Helix-turn-helix proteins of the Cro/C1 type usually bind DNA, and the target here is one of them: an HTH cro/C1-type domain-containing protein from Bacillota. The site faced by the antibody is mostly helical and chemically mixed. Acidic residues (D36, E40, E44, E60, E69) share it with two lysines (K54, K64), several polar side chains (N39, N43, N46, Q51, N67) and a few greasy or aromatic ones (V49, A50, A53, Y63, F66). A binder must therefore bury nonpolar surface without stranding the charges and hydrogen-bonding groups around it.

The binder is an antibody Fv with two chains, VH and VL. Binder residues are always given with their chain, and residues are counted sequentially along each chain. All structures were computed, and the binding outcomes were estimated from predicted interface scores; nothing has been measured.

Target: MKTITQELLDGLKNADDIKAFLDLHEQDFLSQSLIDYLNELMNEKNITVAQVAKNSGIGEYVYKIFNGERNAKRDTLVAISFGMHLTFEETQLLLRIAKFAILDSRDRRDGIIIYALTHGLSIFECDDLLNNDNLITLV

Starting design: VH: EVQLVESGGGLVQPGGSLRLSCAASGYTKSYDQMNWVRQAPGKGLEWMGWIYINNGNTIYADSVKGRFTFSLDTSKSTAYLQMNSLRAEDTAVYYCARSNPVLGMDYWGQGTLVTVSS VL: DIQMTQSPSSLSASVGDRVTITCKASQNIDMGLAWYQQKPGKAPKALIYSASYLHSGVPYRFSGSGSGTDFTLTISSLQPEDFATYYCQQLFDPPLTFGQGTKVEIK

The predicted pose of the binder on its target:
């Protein structure tokens, strides 16, 4: 039996227009907590918060977000996406649940981030690409 | 409040088998893990492994892999520890403990004693 | 497997003393460390998660610090009810190994 999260991810993976799919299913997202989604992903991927923190480049801030002590900013959630090795679809759902704009390939900075995510680059490699293009880094 | 109660401990001969139960009451989230931890008399704590509540996937410590099996009955909110081929060095108090990826093992049962002796 | 080494194995202290217990990991575990208190005949009680975060209901005299390989549990002013054995545990990568324990005795 699939969870609502798994159904949404399966649908998103097959969608022709990711933004339109997410807009259509917005009510399904309103009951999904950011922390619950992050925990579900860690469980599925067999990773720990400490591993996410080590890989995301944002240090102690990860623990505060997962503990519920801080609201994550958009760039912080993108950093966590790298730290968790999330797919593009998982990242887009993460941003929508947190009520941030999803990554948009028409935006130059977001385009570099999408490239880094889909090619399995680390956040540090992504920041190198951003910096080389004179854009604000994630970390 | 989450409460965990272990049961099923007792005296068993070497080579024997025993099944422990961990009954959970109160709220547990689907992404929690149920851990088994044991403590031999006068010794420290030993993590034995866990089972994921949502999918039943297991991770075992090497010391128990192959001899011990974790399982769940979600309809009864109960985790089980099947112990086979018991040895004297398995004599310990056995705890179940709930964890999640953030809080670690925040709820523990009171433990059940298993004695493996001729 | 990640080895966790606690120091000291035991200590004696007076009420009001500042007590520190250290825990060293054999590899970088970031802040994936928990501390537990266990009194004789009782189950362990969670004190600290993620190296420095206090569990609900734990007195503020307890604090945790450190990251990477070196971690410290501090009791700022020891109380009679703090007589117990303390364990660290790494939560970075299974098997989720414990330290060997530190017994704190009250004079």
């Amino acid at each position: 039996m699939k969870t609502i999260t798994q159904e949404l991810l399966d649908g998103l993976k097959n969608a022709d227009d990711i933004k339109a799919f997410l807009d259509l299913h917005e009510q399904d997202f309103l009951s999904q907590s950011l922390i619950d989604y992050l925990n579900e992903l860690m469980n599925e991927k067999n990773i720990t918060v400490a591993q996410v923190a080590k890989n995301s480049g944002i240090g102690e801030y990860v623990y505060k977000i997962f503990n519920g002590e801080r609201n994550a900013k958009r760039d912080t959630l993108v950093a966590i996406s790298f730290g968790m090795h999330l797919t593009f679809e998982e990242t887009q759902l993460l941003l929508r649940i947190a009520k941030f704009a999803i990554l948009d390939s028409r935006d130059r900075r977001d385009g570099i981030i999408i490239y880094a995510l889909t090619h399995g680059l680390s956040i540090f490699e992504c920041d190198d690409l951003l910096n080389n293009d004179n854009l604000i880094t994630l970390v | 409040e989450v409460q965990l109660v272990e049961s099923g401990g007792g005296l068993v001969q070497p080579g024997g088998s025993l099944r422990l139960s961990c009954a959970a009451s109160g709220y547990t989230k689907s992404y929690d893990q149920m851990n088994w931890v044991r403590q031999a008399p006068g010794k420290g704590l030993e993590w034995m492994g866990w089972i994921y509540i949502n999918n039943g996937n297991t991770i075992y410590a090497d010391s128990v892999k192959g001899r011990f099996t974790f399982s769940l009955d979600t309809s009864k909110s109960t985790a089980y520890l099947q112990m086979n081929s018991l040895r004297a060095e398995d004599t310990a108090v056995y705890y179940c403990a709930r964890s999640n990826p953030v809080l670690g093992m925040d709820y523990w049962g009171q433990g059940t004693l298993v004695t493996v002796s001729s | 497997d990640i080895q966790m080494t606690q120091s000291p194995s035991s200590l004696s202290a007076s009420v009001g003393d500042r007590v520190t217990i250290t825990c060293k990991a054999s590899q970088n575990i970031d802040m994936g460390l928990a501390w537990y208190q266990q009194k004789p005949g009782k189950a362990p009680k969670a004190l600290i998660y993620s190296a420095s975060y206090l569990h609900s209901g734990v007195p503020y005299r307890f604090s945790g610090s450190g990251s990477g390989t070196d971690f410290t549990l501090t009791i700022s002013s020891l109380q009679p009810e703090d007589f117990a054995t303390y364990y660290c545990q790494q939560l970075f990568d299974p098997p989720l190994t414990f330290g060997q324990g530190t017994k704190v005795e009250i004079k």

The starting design was the first incumbent, and each mutant was compared with the incumbent of its moment.

### Mutant 1: VH N54D, VL G32Y, VL Y53F

VH N54, in CDR-H2, only grazed the target's N43. VL G32, in CDR-L1, made slight contact with the target's A50 and Y63. VL Y53, in CDR-L2, lay against the target's Y63, K64 and E69.

The triple variant's affinity probably sank far below the incumbent's, which was retained. The model settled on no reliable binding arrangement, so there were no new contacts to read. One possible reason is size: tyrosine is far bulkier than the glycine it replaced at VL 32. The three substitutions were not separated.

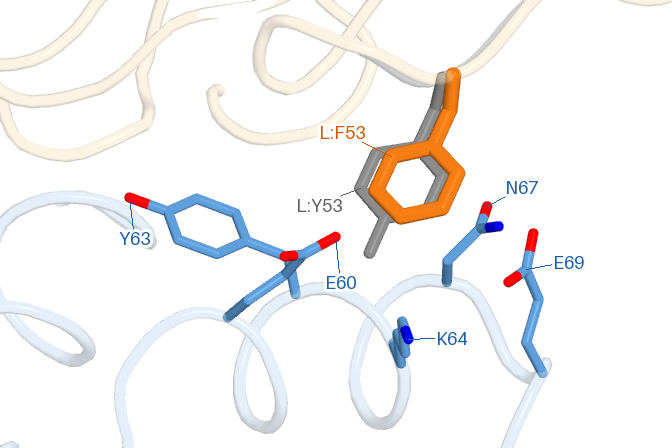
VL Y53F laid onto the earlier design's pose, with the old side chain gray, the new one orange and target residues including Y63, K64 and E69 blue. Dashes in these pictures mark polar contacts in a single prediction; some don't hold up in repeat predictions, and the text doesn't count them.

### Mutant 2: VL S50D, VL Y53D, VL D93N

VL S50 and VL Y53 both belong to CDR-L2. The serine rested on the target's Y63, and the tyrosine covered Y63, K64 and E69. VL D93, in CDR-L3, hydrogen-bonded to the target's Q51.

Once these substitutions were introduced, the binder became, by prediction, a much weaker one, and the incumbent stayed. Again no dependable pose emerged. Y53D exchanged an aromatic ring for a negative charge near the target's acidic E69, which may have been unfavorable, though any of the three could have contributed.

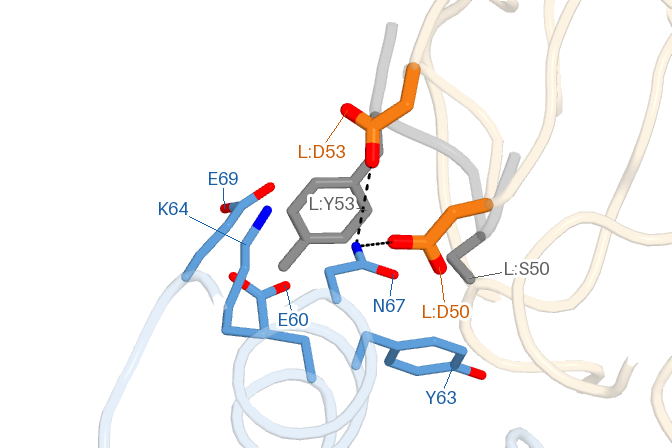
VL S50D and VL Y53D near the target's E60, Y63, K64, N67 and E69.

### Mutant 3: VL S50E

This substitution stood alone. In the incumbent, the small VL S50 sat against the target's Y63.

For VL S50E, the predicted affinity showed a large loss, and the incumbent was kept. The model could not place the mutant with confidence. With no companion to share the blame, the effect belongs to the glutamate. Its added bulk and negative charge probably suited the space beside the tyrosine ring poorly.

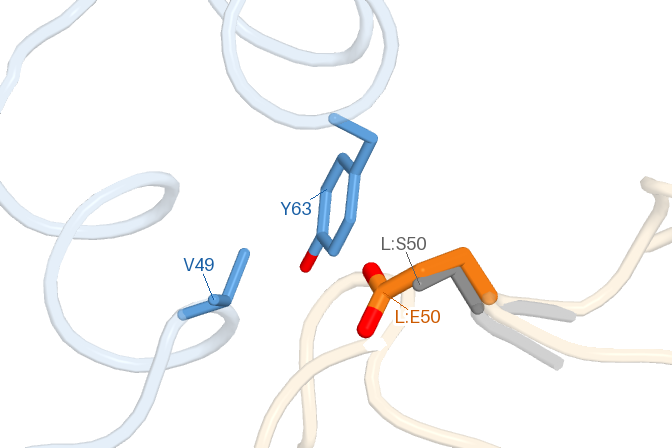
VL S50E laid onto the earlier design's pose, near the target's V49 and Y63.

### Mutant 4: VH L103P

VH L103, in CDR-H3, touched the target's N67 only lightly.

The mutant's affinity probably stayed level with the incumbent's, so the incumbent was not replaced. Proline made no lasting contact with the target, and elsewhere VL Y53 no longer rested on the target's E69. Since the leucine had contributed so little contact, its removal plausibly cost little.

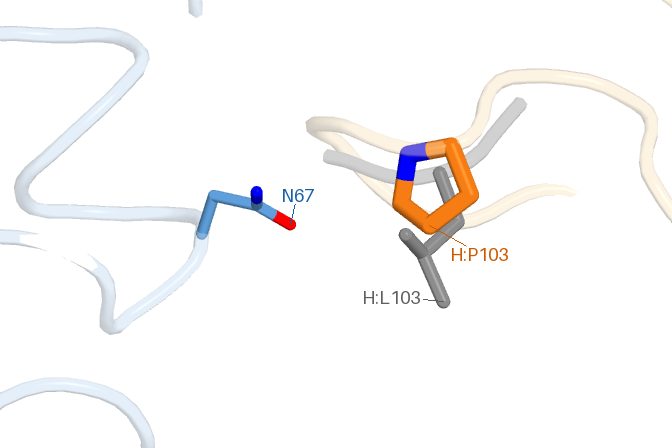
VH L103P near the target's N67.

### Mutant 5: VH N54G, VL D30I, VL L91R

VH N54 still had only a marginal contact with the target's N43, and VL L91, in CDR-L3, a similar one with T48. VL D30, in CDR-L1, was more engaged: it both hydrogen-bonded to the target's Y63 and lay against it.

With these three substitutions introduced, the binder was predicted to become weaker, and the incumbent held. VL I30 spread over the target's A53, K54 and Y63, while positions VH 54 and VL 91 remained marginal. VL Y53 gained a hydrogen bond to E69, but VL Y49 lost its own to N67, and VL F92 no longer lay against K54. Isoleucine cannot replace aspartate's side-chain hydrogen bond, which may explain part of the loss.

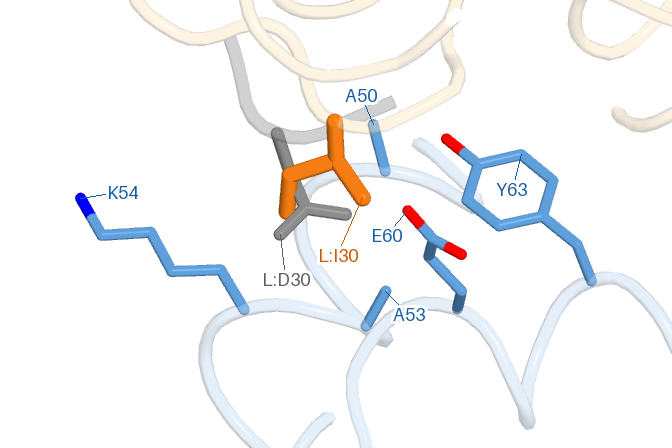
VL D30I near the target's A50, A53, K54, E60 and Y63.

### Mutant 6: VH K29R, VH Y52F, VL Y49G

VH K29, in CDR-H1, formed a salt bridge with the target's D36. VH Y52, in CDR-H2, rested on N43 and hydrogen-bonded to N46. VL Y49, a framework residue, contacted N67 and hydrogen-bonded to it.

Predicted affinity: a large loss, with the incumbent unchanged. No trustworthy pose was found. Arginine preserved the positive charge at VH 29, whereas glycine removed the whole side chain at VL 49, a possible contributor. The bundle does not show which substitution mattered most.

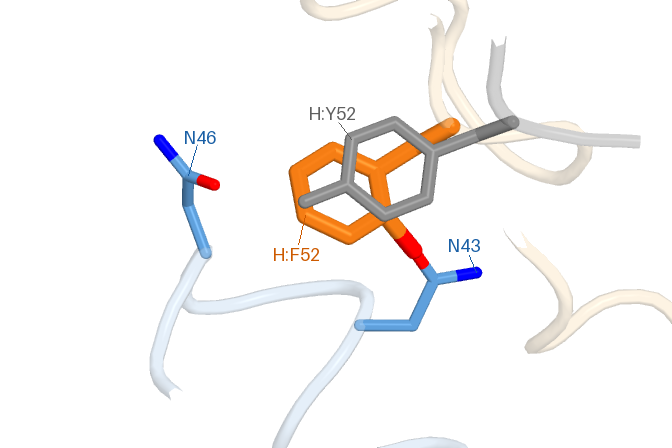
VH Y52F near the target's N43 and N46.

### Mutant 7: VH Y31F, VL D30R, VL G32P

VH Y31, in CDR-H1, hydrogen-bonded to the target's D36 and lay against D36 and N39. VL D30 had its hydrogen bond and contact with Y63, and VL G32 just met A50 and Y63.

The variant's affinity probably fell far below the incumbent's, which remained in place. The interface could not be modelled reliably. D30R reversed the charge at a position that had engaged Y63, and this may have hurt, but the other two changes are equally open to suspicion.

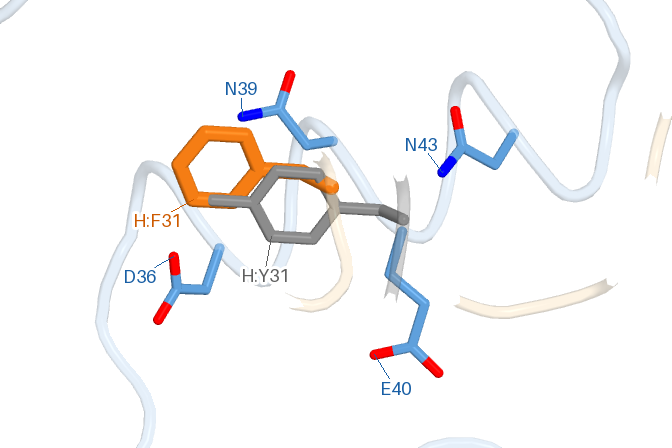
VH Y31F near the target's D36, N39, E40 and N43.

### Mutant 8: VL D30N, VL F92V

VL D30 contacted and hydrogen-bonded to the target's Y63. VL F92, in CDR-L3, covered A50, Q51 and K54, while its backbone hydrogen-bonded to T48 and Q51.

Once the pair was introduced, the binder became a much weaker one by prediction, so the incumbent survived. No settled pose was available. Valine is smaller than phenylalanine and has no ring, so it probably covered less of the target, although D30N could also have played a part.

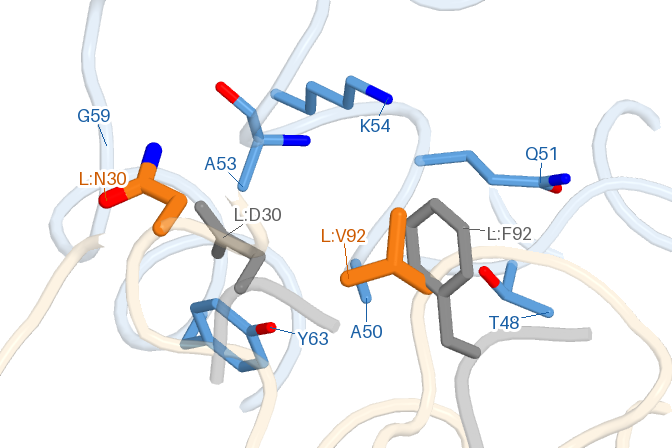
VL D30N and VL F92V near target residues including T48, A50, Q51, K54 and Y63.

### Mutant 9: VH N57R

VH N57, in CDR-H2, had no lasting contact with the target.

For VH N57R, there was a predicted affinity gain, and this mutant became the new incumbent. The arginine side chain hydrogen-bonded to the backbone of the target's N43 and to N46. VL N28 also came to rest on K54, while VL Y53 gave up its contact with E69. The likeliest reason is that a long, polar, positively charged side chain reached partners that asparagine had not.

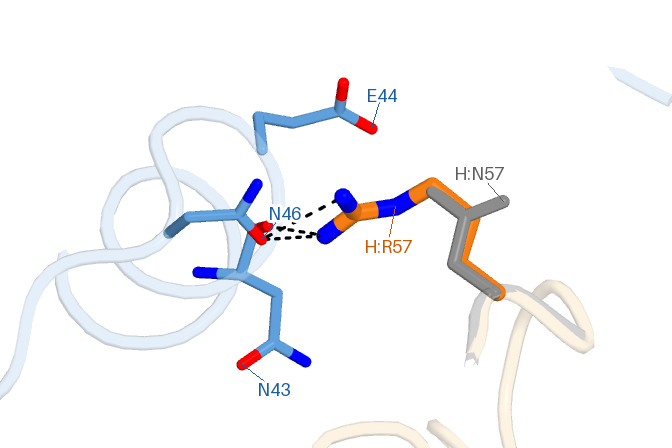
VH N57R near the target's N43, E44 and N46.

### Mutant 10: VH Q33N, VH N100D, VH L103K

Built on VH R57, this mutant changed one residue in CDR-H1 and two in CDR-H3. VH Q33 brushed the target's N43; VH N100 and VH L103 had no stable target contact.

The triple variant's affinity probably rose above the incumbent's, and all three substitutions were carried forward. Yet VH N33 and VH D100 made no steady contact, VH K103 met N67 only slightly, and VH Y31 lost a backbone hydrogen bond to N43. The contacts do not explain the gain, and it cannot be assigned to any one substitution.

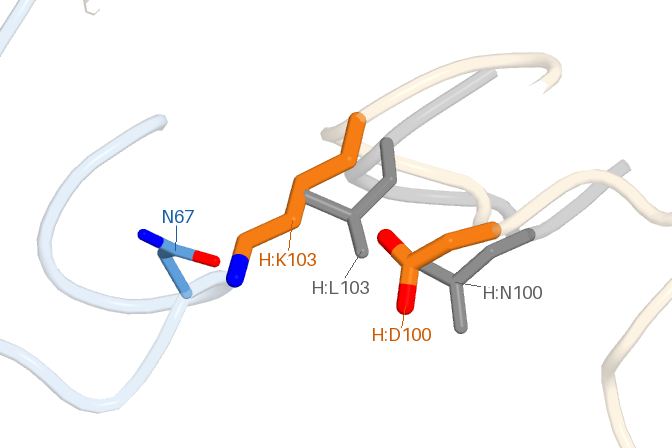
VH N100D and VH L103K near the target's N67.

### Mutant 11: VH Y52F, VL F92V

VH Y52 now lay against the target's N43. VL F92 kept its coverage of A50, Q51 and K54 and its backbone hydrogen bonds to T48 and Q51.

After both substitutions, the binder was expected to be much weaker, and the incumbent stood. The model again gave no firm pose. F92V had now appeared in two large predicted losses with different partners, which fits a need for the larger aromatic side chain. Y52F had likewise appeared in two, so neither is isolated.

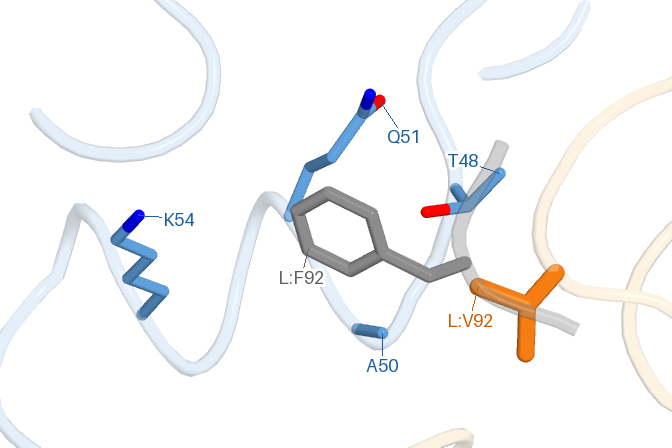
VL F92V near the target's T48, A50, Q51 and K54.

### Mutant 12: VL D30Y

In this incumbent, VL D30 lay against the target's A53, K54 and Y63 and hydrogen-bonded to Y63.

Predicted affinity: parity, so the incumbent was retained. VL Y30 kept the contacts with A53 and K54 but lost those with Y63. VH Y31 gained a hydrogen bond to D36, while VH R57 lost its bond to N46 and VH V102 left V49 and N67. Tyrosine's larger surface may have compensated for the lost aspartate interaction.

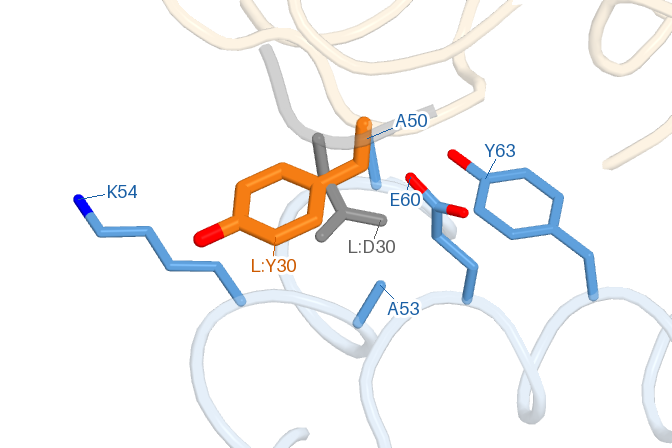
VL D30Y near the target's A50, A53, K54, E60 and Y63.

### Mutant 13: VH N54G, VL L91S

VH N54 had no lasting target contact in this incumbent, and VL L91 only skimmed T48 and A50.

The double variant's affinity probably matched the incumbent's, which was therefore kept. VH G54 remained without steady contact, and VL S91 touched T48 only faintly. VH K29 regained its salt bridge with D36, but VH V102 lost contact with V49 and N67. Both altered side chains had been peripheral, which plausibly explains the small effect.

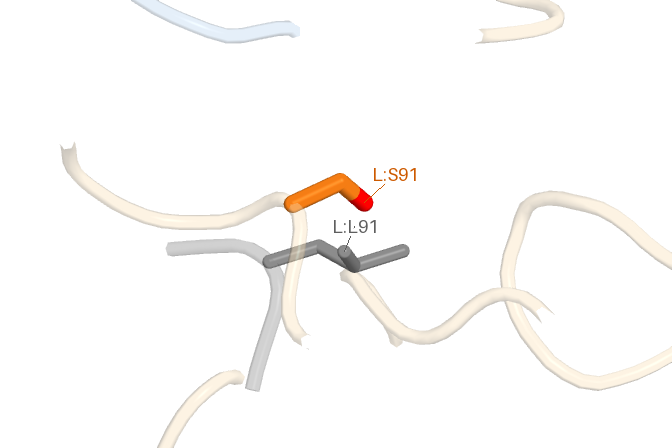
VL L91S, with no target residue close enough to be drawn.

### Mutant 14: VH N54G, VH R57K

VH N54 still lacked a stable target contact. VH R57 hydrogen-bonded to the backbone of the target's N43 and to N46.

With both substitutions introduced, the binder became a tighter one by prediction, and it replaced the incumbent. VH K57 retained both hydrogen bonds, and VH G54 made no steady contact. Lysine's positive charge suits the role arginine had filled, but the unchanged contacts do not explain the improvement, nor do they divide it between the two substitutions.

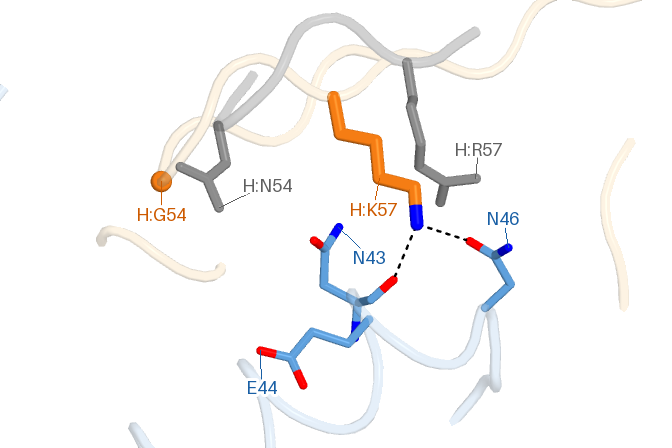
VH N54G and VH R57K near the target's N43, E44 and N46.

### The finished complex

The last mutant was the overall best, and it was predicted to be far better than the starting design. It carried VH Q33N, N54G, N57K, N100D and L103K, with VL unchanged.

Final design: VH: EVQLVESGGGLVQPGGSLRLSCAASGYTKSYDNMNWVRQAPGKGLEWMGWIYIGNGKTIYADSVKGRFTFSLDTSKSTAYLQMNSLRAEDTAVYYCARSDPVKGMDYWGQGTLVTVSS VL: DIQMTQSPSSLSASVGDRVTITCKASQNIDMGLAWYQQKPGKAPKALIYSASYLHSGVPYRFSGSGSGTDFTLTISSLQPEDFATYYCQQLFDPPLTFGQGTKVEIK

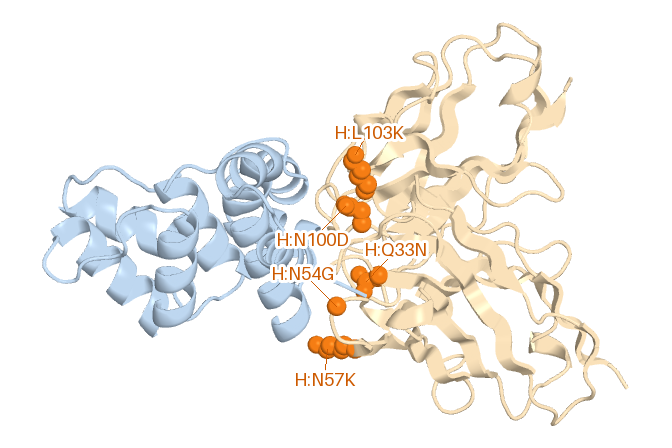
The whole final complex, with the target pale blue, the binder pale orange and the side chains that differ from the start shown as orange spheres.

### What this target wants from a binder

The predictions favor a long, basic side chain at VH 57. Arginine improved on asparagine by itself, and lysine kept the same hydrogen bonds to N43 and N46 in a further improved pair. Nearby, VH Y52 rested on N43, and VH Y31 on I35 and N39. Keeping both tyrosines is the cautious choice, since their phenylalanine versions appeared only in failed combinations. VH V102 adds a nonpolar contact with V49, F66 and N67.

On VL, F92 covers A50, Q51 and K54, and the predictions favor keeping a large aromatic there; valine was never tested alone. Position 50 wants something small and uncharged beside Y63, because glutamate alone brought a large predicted loss. Position 30 is more forgiving: aspartate and tyrosine came out level, while isoleucine, arginine and asparagine appeared only in weaker mixtures. VL Y53, M31 and D93 also contact the target in the final model, and the changes tried at 53 and 93 gave no reason to replace them.

At the edges, VH 54 tolerated glycine in the later designs. VH 103 accepted proline without clear cost, and lysine there belonged to an improved trio whose benefit remains unassigned. The main things to avoid are acidic groups at VL 50 and the loss of aromatic coverage at VL 92, the second with more doubt than the first.